User: The target is an SRPBCC family protein from Actinomycetota.

Target sequence: MARAYASAVIDATADAVWGGVRDFGDLASWFAPLVVSSAIDDGKAGDQVGAVRTCVLADGVRVQEHLLSHSDVERSCTYSVPDSPLAIEHYRATLRVTPVTVGDQAFVEWWATFDCALDEVEHWEQHFEQQLFQVGFENLGARFGRRAV

Starting minibinder: GKKEEKEFLKELVEKLKEFKGDFIEPVFLKLKDKETGEILRVIAVFSRRKGILAIAPFSKSEKLKERFEKLKKDIVKEVEKEFGIKVNLKVYYQ

A model of the two together, with the target as the first chain:
Amino acid sequence: MARAYASAVIDATADAVWGGVRDFGDLASWFAPLVVSSAIDDGKAGDQVGAVRTCVLADGVRVQEHLLSHSDVERSCTYSVPDSPLAIEHYRATLRVTPVTVGDQAFVEWWATFDCALDEVEHWEQHFEQQLFQVGFENLGARFGRRAV
Amino acid sequence: GKKEEKEFLKELVEKLKEFKGDFIEPVFLKLKDKETGEILRVIAVFSRRKGILAIAPFSKSEKLKERFEKLKKDIVKEVEKEFGIKVNLKVYYQ
Repeated sequence: MARAYASAVIDATADAVWGGVRDFGDLASWFAPLVVSSAIDDGKAGDQVGAVRTCVLADGVRVQEHLLSHSDVERSCTYSVPDSPLAIEHYRATLRVTPVTVGDQAFVEWWATFDCALDEVEHWEQHFEQQLFQVGFENLGARFGRRAV
Repeated sequence: GKKEEKEFLKELVEKLKEFKGDFIEPVFLKLKDKETGEILRVIAVFSRRKGILAIAPFSKSEKLKERFEKLKKDIVKEVEKEFGIKVNLKVYYQ
């Protein structure tokens, strides 16, 4: 089983960052240009366990993702991607936002577990960490961050 | 000025040339306004096979977003020239 993990500190409050990411149907609002549209398929709320979102990637590929858990108290959610367009299976990911009290900042973590060919583990771990999770952190920093850089 | 835009276009093309895979691999760029020091950050994703270039420019400055809007035609021109394909450019302002 492979495990991808990344984290960053964002110069914004944990509540501001969580408020921007907590709606499961609203991924495209902060994860462009990788995800160019997103919506909940079945009329569920974006914080309702069992919600399914369809995401359209930049190249037109459609991916369905299933919300497995949501906690506003813990500022976390976990989701699965049962039919990945990548050569992986059993993808489960968690996004979590934790306050950093000094400076009133947000510690954001994103990780996933999945299965893939043994000789591809490092490739996929680096892909998710560097090409997806880090992109999300940069988008969140640019969108919600208090300081220009 | 126009020098910063030309450097940005060159860097964009060079970074897009490095992408060889079948997966979405983002490239990261910055366009700095040398007068104000403000920075437009850009994330771009290119599907050479499908001829799709998706770009998200990030800035709190409406002036920099307007400056980027004016670059769109030059972006298409330089990418089409370099890769020999027709490019559908999609921009997602943040």

All structures and outcomes here are model predictions, and experiments might show something different.

In the binder's strands, Phe28 rests on the target's Val135 and Glu138, Ile43 touches its Pro33 and Val135, and Leu40 has no steady contact. What's F28V+L40I+I43Y likely to do to binding?

Expert: Likely diminish it greatly. No reliable pose emerges. Shrinking one hydrophobic side chain and enlarging another may spoil the fit around the target's Val135, but the mutations can't be judged separately.

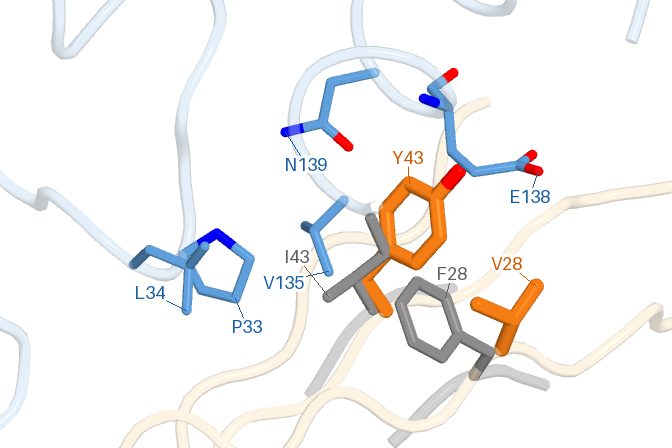
I43Y and F28V near the target's Pro33, Val135 and Glu138, with old side chains gray, new ones orange and target residues blue. In every panel, a dashed line is a polar contact in that particular model; the text goes by what most predictions agree on, which may be fewer bonds.

User: Binder Phe23 touches target Leu86, while binder Ile52 meets target Asp59 and binder Ile55 grazes target Pro33. Could F23N+I52L+I55L weaken the interaction?

Expert: Yes, it likely weakens it severely, leaving the binder's placement uncertain. Asparagine removes an aromatic surface and leucine suits strands less than isoleucine, so either could contribute.

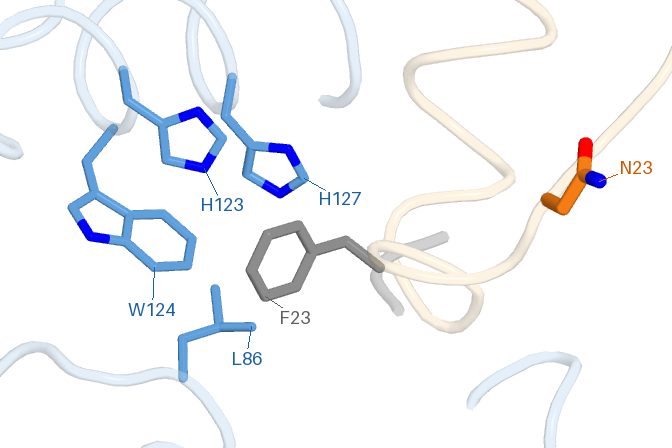
F23N, with the variant laid onto the earlier pose, near the target's Leu86, Trp124 and His127.

User: Binder Arg41 forms a salt bridge with target Glu138, and Phe23 and Ile43 keep their hydrophobic contacts. If the binder carried F23H+R41K+I43Q, would binding get stronger?

Expert: No, it is predicted to weaken instead. His23 has no steady partner, and Lys41 touches target Val149 without the salt bridge. Gln43 keeps target Pro33 but trades Val135 for a hydrogen bond to Asn139. That bond probably can't offset the combined losses.

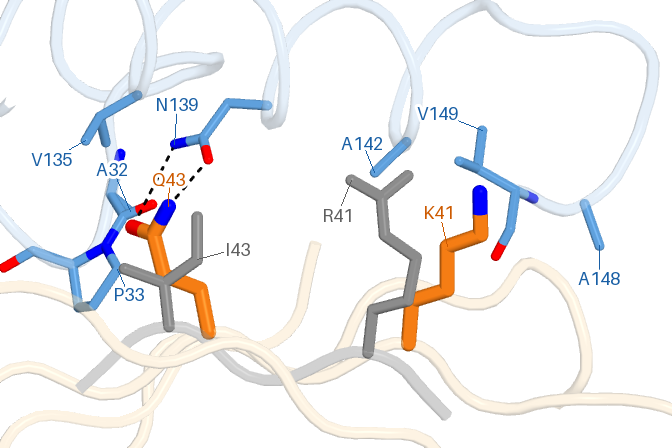
I43Q and R41K near the target's Pro33, Val135, Asn139 and Val149.

User: Ala54, in a binder strand, only brushes the target's Pro33 and Ala58. What's A54W likely to do?

Expert: Likely diminish binding. Trp54 lies against target Ala58 and hydrogen-bonds to its backbone, but binder Ile52 loses target Asp59 and binder Ile39 loses target Val149. The bulky ring may push the surfaces apart.

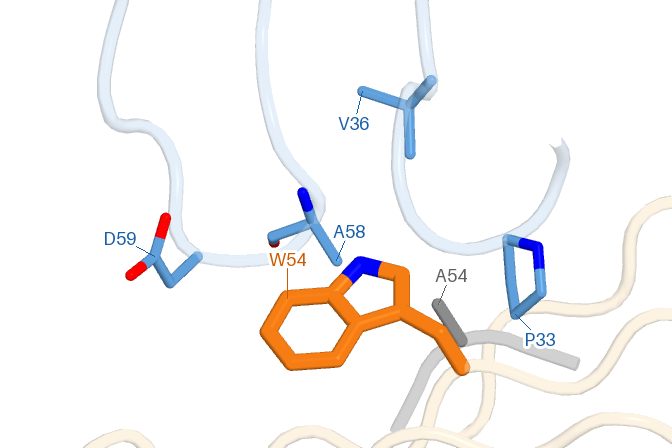
A54W near the target's Pro33, Ala58 and Asp59.

User: Glu25, in a binder loop, lies against Gln131 on a target helix. Could E25R weaken the interaction?

Expert: Yes, it likely weakens it sharply. There is no trustworthy pose to explain why, though a long, positive side chain may fit poorly here.

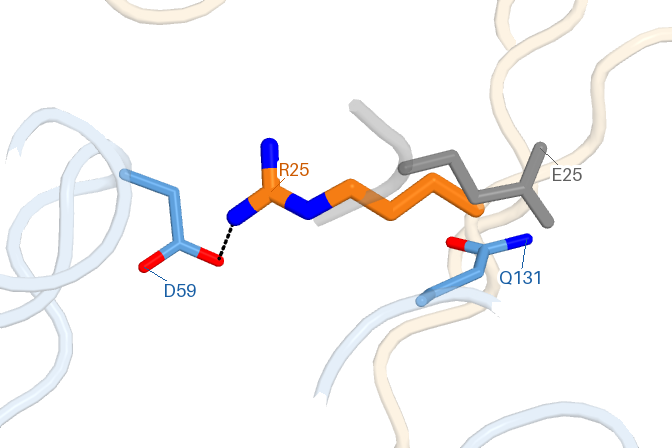
E25R near the target's Asp59 and Gln131.

User: Beside Glu25, binder Ile24 touches the target's Leu34 and Asp59. Phe83, in a binder helix, has no steady target contact. Would I24S+E25P+F83K make binding stronger?

Expert: No, it is predicted to weaken greatly, with no dependable pose. Serine removes hydrophobic surface and lysine might disturb the binder's fold, but no single mutation can be blamed. The starting design remains the incumbent.

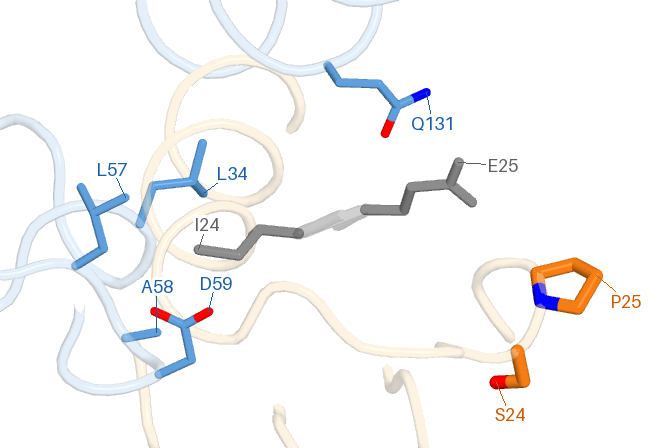
I24S and E25P, with the variant laid onto the earlier pose, near the target's Leu34, Asp59 and Gln131.

User: Phe58, in a binder strand, sits on the target's helical Asn139 and Ala142. What's F58Y likely to do?

Expert: Likely enhance binding, so this candidate becomes the incumbent. Tyr58 stays on target Ala142 and hydrogen-bonds to its backbone, while binder Gln94 gains a hydrogen bond to target Asn139. Adding a hydroxyl while keeping the six-membered ring plausibly helps.

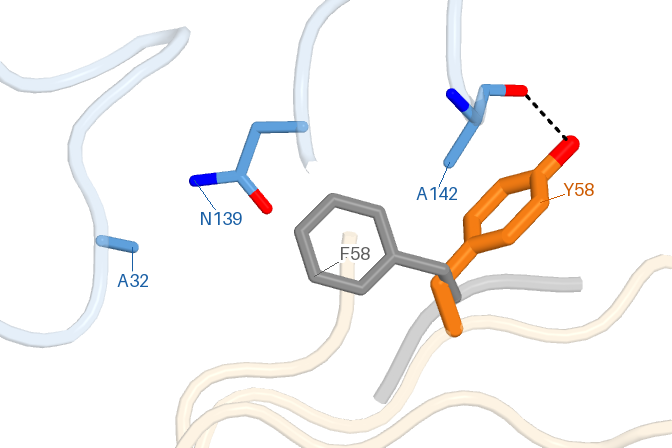
F58Y near the target's Asn139 and Ala142.

User: The binder's loop residue Pro26 touches the target's Gln131, Leu132 and Val135. Could P26S weaken the interaction?

Expert: Unlikely; it should strengthen it, and the mutation joins F58Y in the incumbent. Ser26 lies against target Gln131 and hydrogen-bonds to it through its own backbone. Binder Ile24 also reaches target Ala58, and binder Ala54 settles on target Pro33. Replacing proline frees a backbone NH and may let the loop sit better.

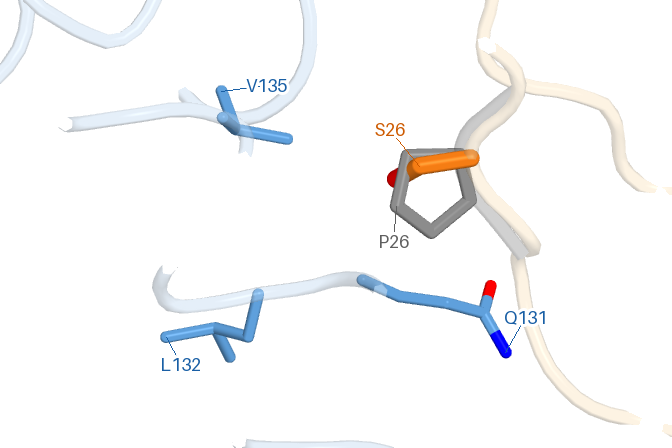
P26S near the target's Gln131, Leu132 and Val135.

User: Binder Glu25 now hydrogen-bonds to target Gln131, Tyr58 bonds to target Ala142, and binder Val42 has no steady contact. If the binder carried E25P+V42A+Y58F, would binding get stronger?

Expert: Yes, it is predicted to get stronger, making this the incumbent. Pro25 nestles among the target's Leu34, His127, Gln131 and Leu132. Ser26 adds a hydrogen bond to the backbone of target Gln131, and Phe23 moves onto target Leu34 and Asp59. Ala42 has no steady partner, and Phe58 returns to target Asn139 and Ala142.

Proline's compact ring seems to suit this partly hydrophobic patch, but its contribution isn't isolated, and it also appears in an earlier candidate that fares poorly.

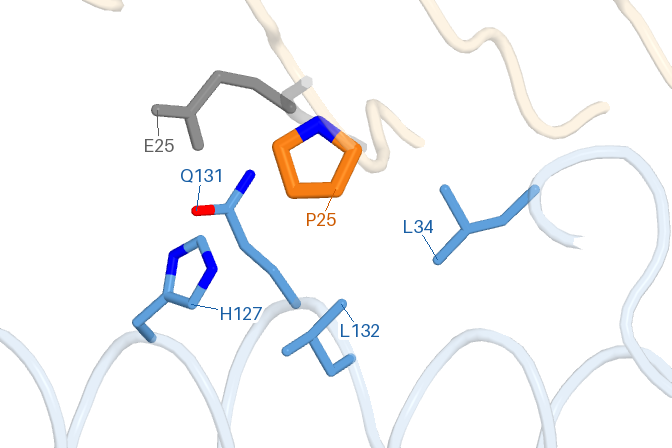
E25P near the target's Leu34, His127, Gln131 and Leu132.

User: Ser26 holds target Gln131 through those hydrogen bonds. What's S26N likely to do?

Expert: Likely diminish binding substantially. Asn26 leaves Gln131 to touch target Val135 and hydrogen-bond to target Glu138, while Pro25 loses target Leu34. The larger side chain appears to shift the loop along the helix.

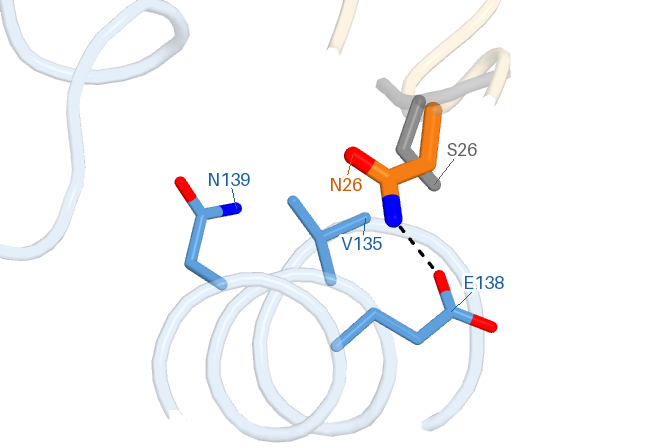
S26N, with the old binder laid onto the new pose, near the target's Val135, Glu138 and Asn139.

User: Phe58 is back against the target's Asn139 and Ala142. Could F58H weaken the interaction?

Expert: Yes, it likely weakens it markedly. His58 touches target Ala142 and bonds to its backbone as tyrosine does, so that bond alone is evidently not enough. The smaller, more polar ring may seat the binder less well, since Pro25 loses the target's Leu34 and Leu132.

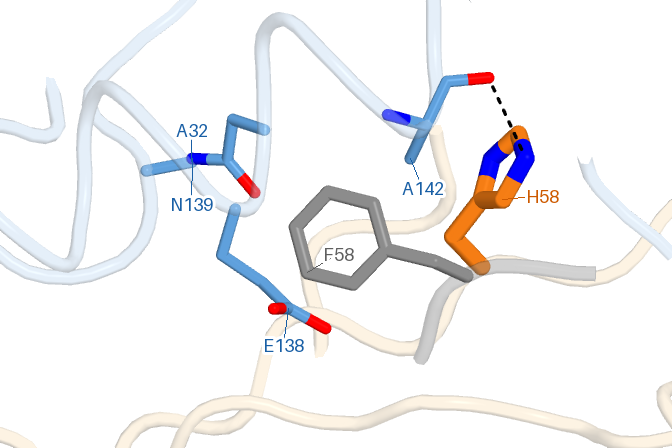
F58H near the target's Asn139 and Ala142.

User: The binder's C-terminal Gln94 touches target Ala32. With Q94Y, would binding get stronger?

Expert: No, it is predicted to weaken considerably. Tyr94 keeps Ala32 and reaches target Arg143, yet Pro25 loses target Leu34 and Leu132, and binder Val45 loses target Ala58. The local contacts don't explain the drop, though extra bulk might tilt the binder.

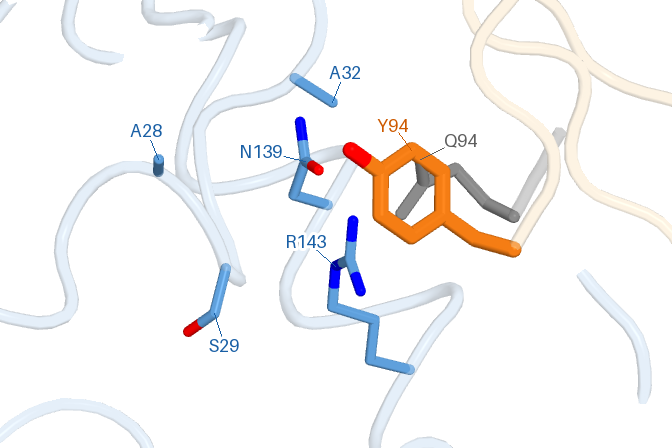
Q94Y near the target's Ala32 and Arg143.

User: Phe19, in a binder loop, leans on target Gln131. What's F19P likely to do?

Expert: Likely diminish binding. Pro19 makes no steady contact, and the loop rearranges: Phe23 swaps target Asp59 for Leu86 and His127, while Pro25 loses target Leu34 and His127. The aromatic ring probably helps position this loop, and proline may also constrain its backbone.

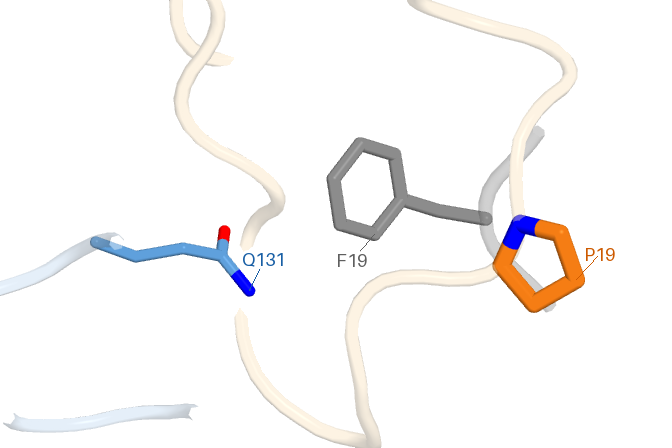
F19P near the target's Gln131.

User: Binder Phe28 now lies over the target's Gln134 and Val135. Could F28Y weaken the interaction?

Expert: Yes, it likely weakens it a great deal. Tyr28 hydrogen-bonds to the backbone of target Gln130 and Val135, and touches Gln134 and Glu138. However, it no longer packs against Val135, and Pro25 loses target Leu34 and Leu132. Accommodating the hydroxyl may pull the binder out of position.

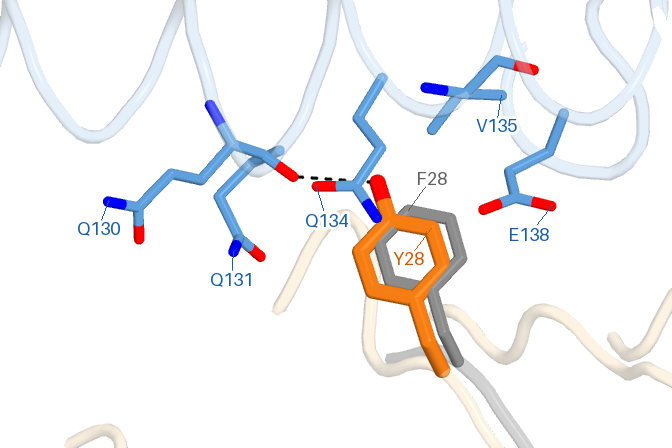
F28Y near the target's Gln130, Gln134, Val135 and Glu138.

User: The incumbent still has Ser26 hydrogen-bonded to target Gln131. If it carried S26L, would binding get stronger?

Expert: No, it is predicted to weaken instead. Leu26 keeps a bond from its own backbone to target Gln131 and covers Leu132 and Val135, but loses the bond to Gln131's backbone. Phe23 and Pro25 both leave target Leu34. As with asparagine, a larger side chain seems to displace the loop.

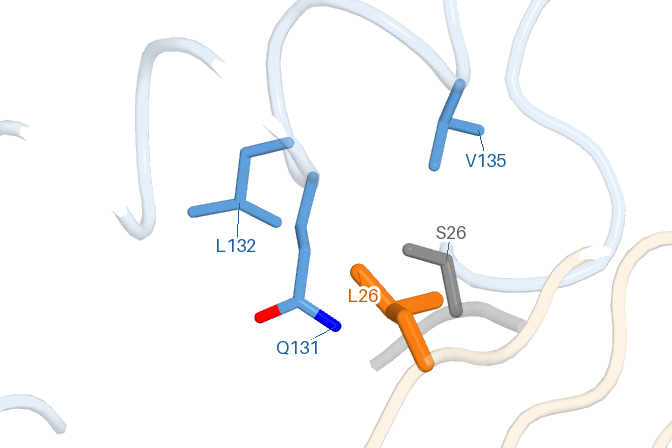
S26L near the target's Gln131, Leu132 and Val135.

User: Tyr92, in a binder strand, covers the target's Pro33 and Val36. What's Y92Q likely to do?

Expert: Likely diminish binding. Gln92 only skims the target's Ala32, Pro33 and Val36, and Pro25 again loses target Leu34. A flexible amide is probably a poor substitute for a broad ring on this hydrophobic surface.

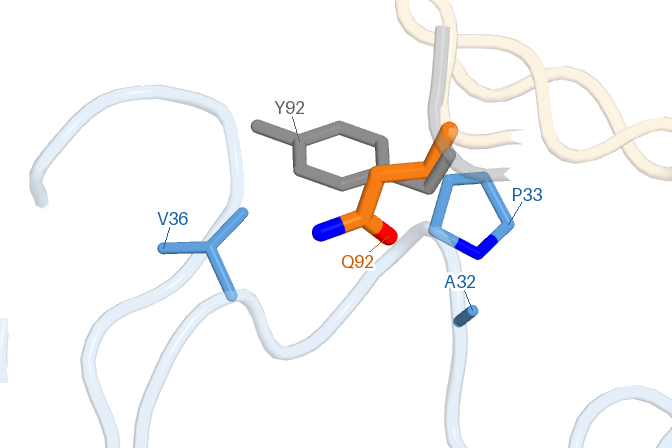
Y92Q near the target's Ala32, Pro33 and Val36.

User: Which design is best overall?

Expert: The incumbent, carrying E25P+P26S+V42A relative to the start, with Phe58 restored. It is predicted to bind far better than the starting design, and its modelled interface is confident.

Final sequence: GKKEEKEFLKELVEKLKEFKGDFIPSVFLKLKDKETGEILRAIAVFSRRKGILAIAPFSKSEKLKERFEKLKKDIVKEVEKEFGIKVNLKVYYQ

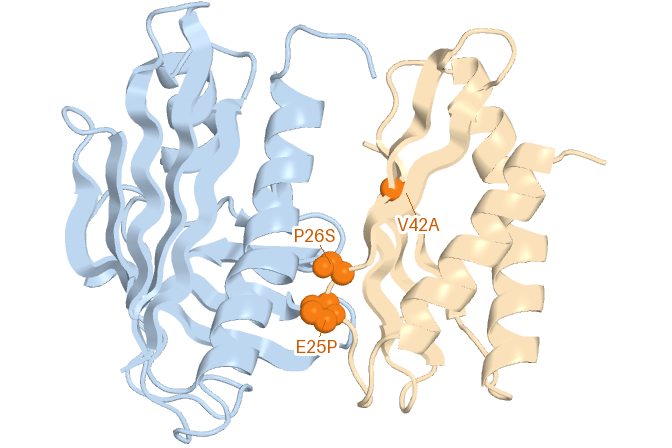
The final complex, with the target pale blue, the binder pale orange and side chains that differ from the start as orange spheres.

User: What does this target want from a binder?

Expert: The predictions favor a compact loop against the target's Leu34 and Gln131, with a small, hydrogen-bonding serine at binder position 26, apparently proline at 25, and phenylalanines at 19 and 23.

From the binder's strands, they favor Phe28 on target Val135, Tyr92 on target Pro33 and Val36, and phenylalanine or tyrosine at 58 on target Ala142. Binder Ile43, Val45, Ala54 and Ala56 form a hydrophobic surface for target Pro33, while binder Arg41 pairs with target Glu138 and binder Lys50 bonds to the backbone of target Asp59. Most of that last group is not tested individually.

The predictions disfavor extra bulk at binder positions 26, 54 and 94, arginine at 25, proline at 19, and more polar replacements such as Tyr28, His58 and Gln92. A new hydrogen bond or contact seldom seems worth unseating the loop from the target's Leu34.